The site on this target, a Nocardia LtfC/p132/Gp6 beta-sandwich domain-containing protein, posed a mixed chemical problem. Its strands presented tryptophan and leucine side chains among polar threonines and scattered charges, so a binder had to cover nonpolar surface while satisfying nearby polar groups.

Target sequence: MVDYLGYRPNKSTIILSRSAAFTQRFEVTGTPLPNGTTSWIDIYDSDDELLTTWTATTISGTVVDYLIEPQHTEDVAVRTHANYNLYLNYPGTRLPYCWFRGPIVRE

Starting nanobody sequence: DVQLQESGGGLVQAGGSLRLSCAASGSILSFVIVGWWRQAPGKEREFVARIIPNSYIQLADSVKGRFTISIDSAENTLALQMNRLKPEDTAVYYCFASDGRQYWGQGTQVTVSS

In silico complex, binder last:
């Protein structure tokens, strides 16, 4: 059972690889995600201005997959400092939950 | 395969209004996020407004109270109503949509003169 009250985002670093897409699989433990679940990543600069948003490519069962092609990671890669919040949004809720957050580093 | 096309840009005097539209080749309501970004010459692309369907609408602080974002499901378009325009709103405005892939329009120029 997941309790959303007082829930703290998981801290993790996104690493962007040169000349490659951003690919990452995220997985919940336990019950499969309900149909209609969505997920996205908001990416911010050092002034907390929203640079771009990436949405999940597939969500099935307990798995959330991202595949972001290189032409869409370029806007982030030119930044000295970037941060992200990754949200999970269950159907029927009005407030998405911040599942992961952290810095973005370019290799 | 999804294509986005902006329209409604132009020249307007400060204090005036413009309405931008973005047509999508697929159903606009099927996207996870739809929105508007803008870029002024020599500046970084800047978030303006977005709709996260079945969740909420978000506007940048600089446009709150002046801009309104909406979906016209009958015309399958995303709209941005811009009121009380200022010279600093001058930019190319880009429609954005995402369904796992990122789609950007070609942009429409908005120029606000003093």

Residues are numbered sequentially along each chain, not by an antibody scheme. All structures were modelled, and every statement about binding is a prediction from those models rather than a measurement. Each mutant was built on, and compared with, the best design so far.

## Mutant 1: V32P and I33N

The paired CDR1 replacements V32P and I33N were predicted to destabilize the complex greatly. Binder V32 had packed against target T38 and T55, and binder I33 against target W40, T53 and T55. The mutant had no reliable pose, and the two effects could not be separated.

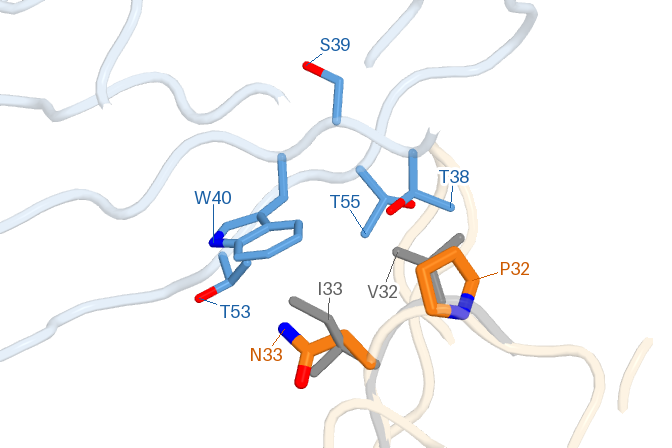
V32P and I33N laid onto the earlier pose near target T38, W40, T53 and T55, with old side chains gray, new ones orange and target residues blue. Each close-up shows one of several predicted models, with close polar atoms joined by dashes; the text goes by what most predictions agree on, which may be fewer bonds.

## Mutant 2: N54Q

The predicted effect of N54Q in CDR2 was neutral. The asparagine had only grazed target T93, and the longer glutamine found no lasting partner. The replacement was not kept.

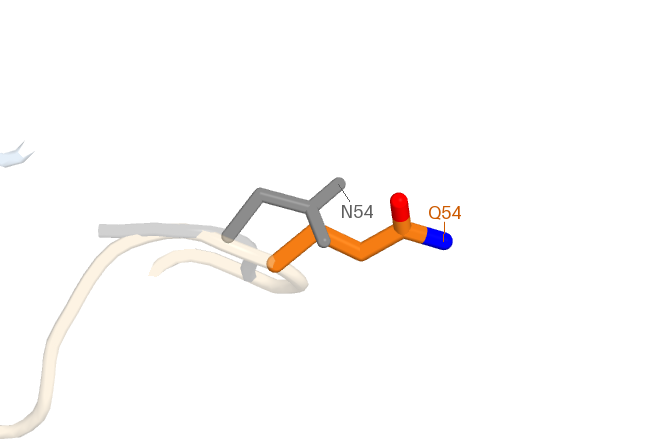
N54Q, with no target residue close enough to be drawn.

## Mutant 3: I33F and F96L

Combining I33F with F96L in CDR3 had a strongly negative predicted effect. Binder I33 had lain against target W40, T53 and T55, whereas binder F96 had only brushed T53. No dependable pose remained to show which replacement mattered.

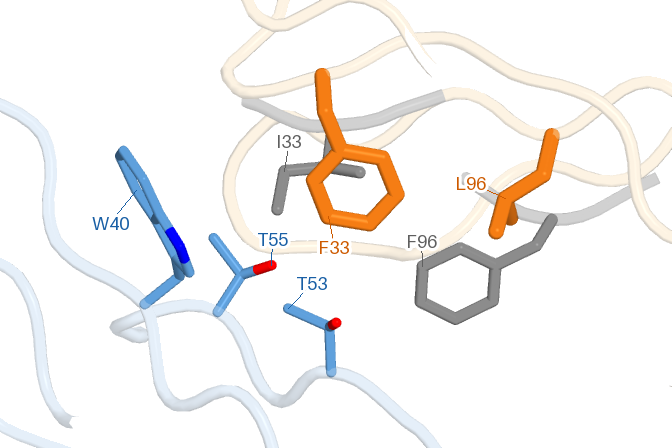
I33F and F96L near target W40, T53 and T55.

## Mutant 4: R50K and G100D

R50K in CDR2 and G100D in CDR3 were together predicted to destabilize the complex severely, leaving its pose uncertain. The arginine had formed a salt bridge with target D42 and a hydrogen bond to T53, while the glycine backbone had bonded to target T55. Lysine's shorter reach or the loss of glycine's flexibility could have been responsible.

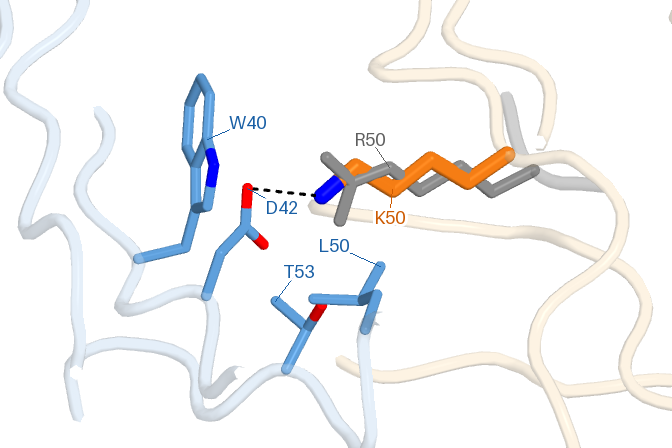
R50K near target W40, D42, L50 and T53.

## Mutant 5: I33F

Alone, I33F had a negative predicted effect. Phenylalanine retained the packing on target T53 but not on W40 or T55, and binder S98 and G100 lost contacts with T55. The ring probably fitted this space less well than isoleucine.

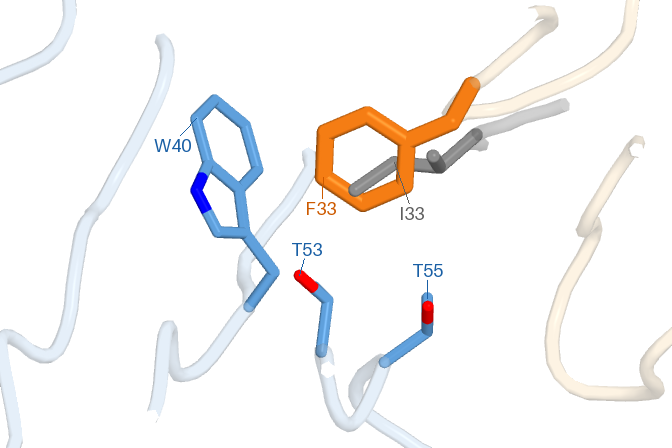
I33F near target W40, T53 and T55.

## Mutant 6: P53N

P53N in CDR2 was predicted to stabilize the complex, and this mutant became the best design so far. Proline had made no persistent contact, whereas asparagine packed against target T38 and hydrogen-bonded to it, suggesting that an amide suited this polar spot. Binder W37 also gained a hydrogen bond to the target L51 backbone, although binder Y56 left target P96.

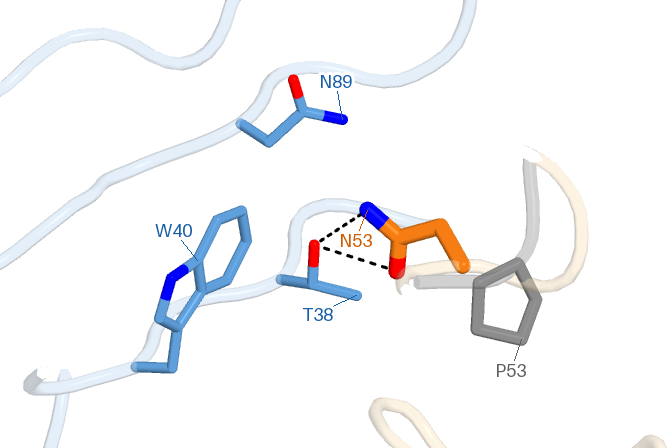
P53N near target T38, W40 and N89.

## Mutant 7: V32P

On the new N53 background, the predicted effect of V32P was strongly negative. Valine had rested on target T38 and T55, but no pose could be trusted with proline, which may have distorted CDR1 by restricting its backbone.

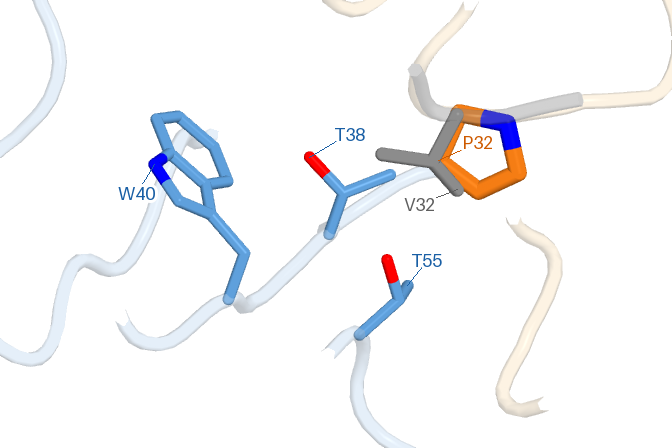
V32P near target T38, W40 and T55.

## Mutant 8: S55G and R101Q

S55G in CDR2 with R101Q in CDR3 was predicted to destabilize the complex greatly. Both positions were marginal before and after, near target R94 and E69 respectively. Binder N53 lost its hydrogen bond to target T38, while binder N54 gained one to target N89. These modest shifts did not explain so large an effect.

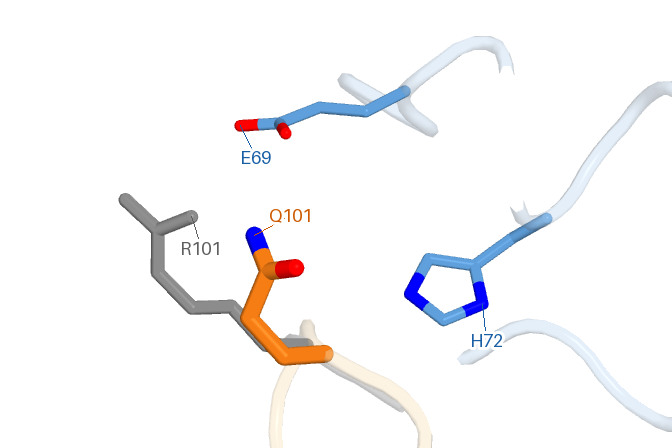
R101Q near target E69 and H72.

## Mutant 9: N53A

N53A had a large negative predicted effect. Alanine could not hydrogen-bond to target T38 and only skimmed T38 and N89. This suggested that the earlier gain came from the asparagine side chain, not merely from removing proline.

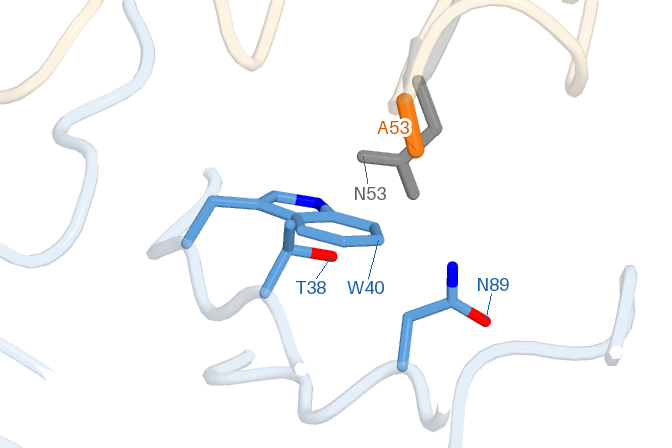
N53A near target T38, W40 and N89.

## Mutant 10: D99S

Predicted stability was essentially unchanged by D99S in CDR3, which was not carried forward. Aspartate had lightly touched target T55 and A56, whereas the serine's backbone hydrogen-bonded to T55. Binder G100 gained a backbone bond with A56, but binder W37 lost its bond to target L51 and binder Q102 changed partners. Gains and losses apparently cancelled.

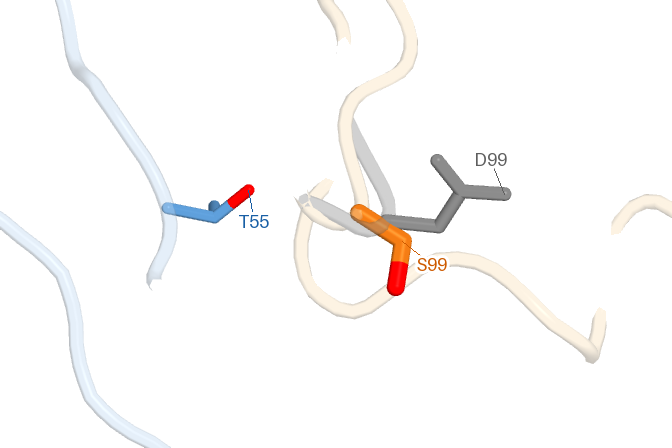
D99S near target T55.

## Mutant 11: S98N

The CDR3 replacement S98N was predicted to destabilize the complex. Asparagine preserved serine's packing and hydrogen bond with target T55 and added a bond to the T53 backbone. However, binder W37 lost its bond to target L51, and binder Q102 lost contacts with target W54 and H72, possibly outweighing the local gain.

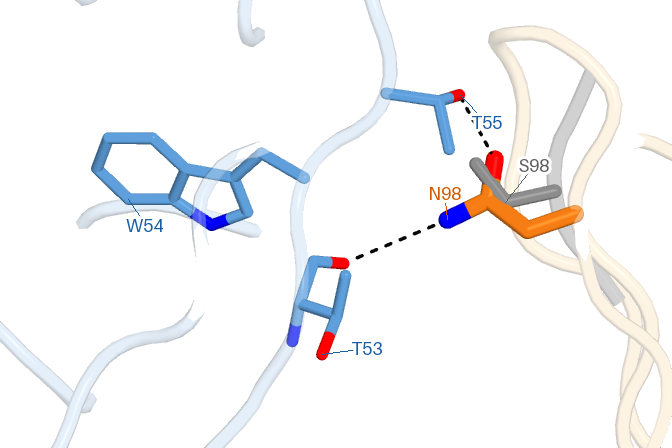
S98N near target T53, W54 and T55.

## Mutant 12: V32N and R101Y

For V32N with R101Y, the predicted effect was strongly negative. Valine's packing on target T38 and T55 dwindled to a glancing contact, and tyrosine lacked arginine's faint contact with target E69. Lost nonpolar packing was a plausible cause, but neither replacement was tested alone.

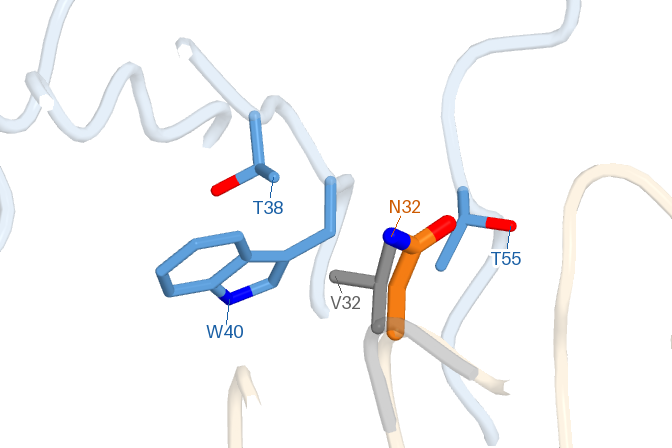
V32N near target T38, W40 and T55.

## Mutant 13: I33L and D99E

The conservative pair I33L and D99E had a negative predicted effect. Leucine still packed on target W40, T53 and T55, and glutamate remained peripheral. The losses lay elsewhere, between binder W37 and target L51 and between binder Q102 and target W54 and H72, perhaps reflecting a small change in fit.

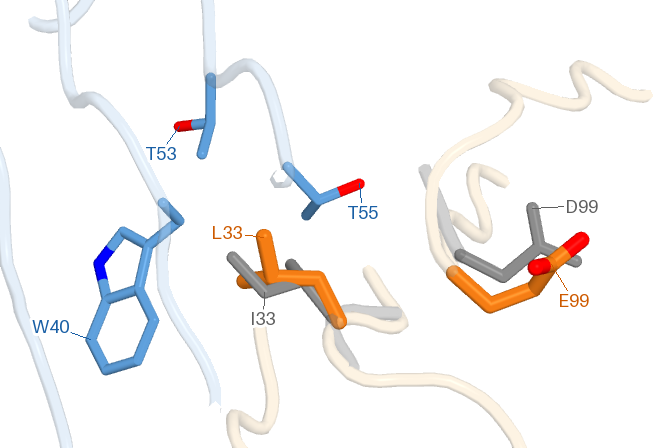
I33L and D99E near target W40, T53 and T55.

## Mutant 14: I52D

I52D in CDR2 was predicted to destabilize the complex. Aspartate lay against target W40 as isoleucine had, and binder N53 and N54 gained hydrogen bonds to target N89, while binder I33 left target T53. Placing a carboxylate against the indole ring probably cost more than the new bonds returned.

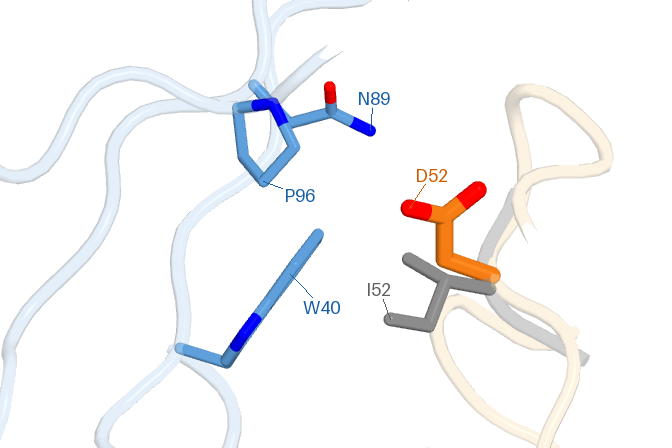
I52D near target W40, N89 and P96.

## Mutant 15: Y56G and S98Y

Y56G in CDR2 with S98Y had a positive predicted effect, and the pair joined N53 in the best design so far. Glycine gave up only slight contacts with target R94 and L95. Where serine had engaged only target T55, tyrosine packed across T38, W40 and T55 and hydrogen-bonded to the S39 backbone. The pose shifted, moving binder V32 from target T38 and T55 onto W40 and bringing binder I52 against target P96. The tyrosine's broader coverage was a likely contributor, although neither replacement was isolated.

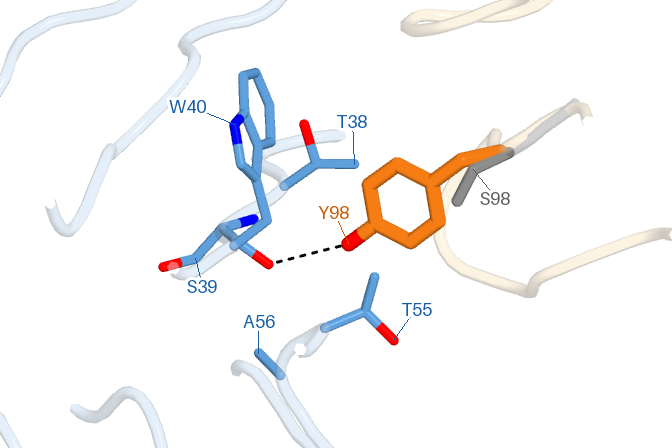
S98Y near target T38, S39, W40, T55 and A56, with the old binder laid onto the new pose.

## Mutant 16: I52A

I52A was predicted to destabilize the complex greatly. Isoleucine had packed on target W40 and P96, while alanine held neither contact. The pose moved, and binder W37 lost its packing on target L51 and T52. Together with I52D, this suggested a need for nonpolar bulk here.

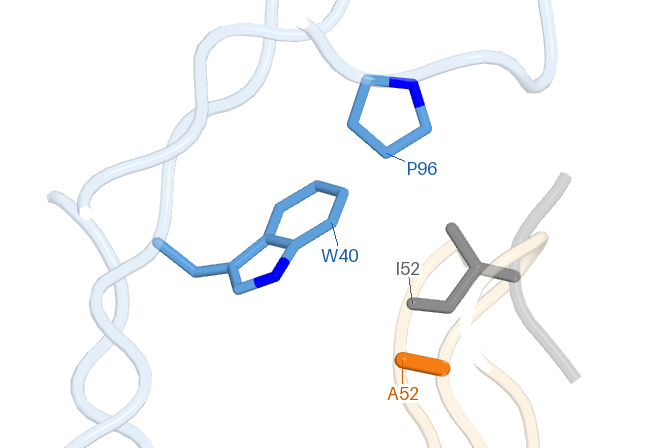
I52A near target W40 and P96.

## The best design and what the target favored

Mutant 15, carrying P53N, Y56G and S98Y, was the best overall, with a confidently modelled interface and far greater predicted stability than the start.

Final nanobody sequence: DVQLQESGGGLVQAGGSLRLSCAASGSILSFVIVGWWRQAPGKEREFVARIINNSGIQLADSVKGRFTISIDSAENTLALQMNRLKPEDTAVYYCFAYDGRQYWGQGTQVTVSS

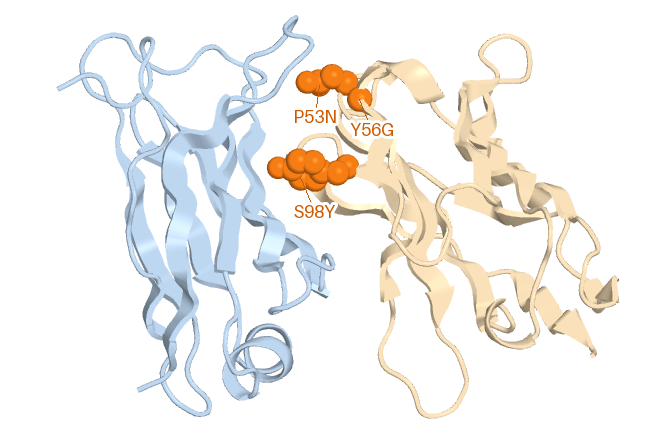
The whole final complex, with the target pale blue, the binder pale orange and side chains that differ from the start as orange spheres.

The predictions favored surrounding target W40 with aliphatic side chains at binder positions 32, 33 and 52, plus tyrosine at 98 in a design that also carried G56. They favored asparagine at binder position 53, which in the final pose hydrogen-bonded to target N89 and the T93 and R94 backbone.

Binder W37 covered target L50, L51 and T52, and binder F47 also packed on L50. Binder R50 and E44 formed salt bridges with target D42 and R79 respectively, and binder Q102 bonded to target T55. None of these binder residues was varied alone. Like charges remained between binder E44 and target D75 and between binder D61 and target E49, at untested cost.

The predictions disfavored proline at binder position 32, phenylalanine at 33, alanine or aspartate at 52, alanine at 53 and asparagine at 98. Extra hydrogen bonds were not enough by themselves, and the favored design combined them with close nonpolar packing around target W40.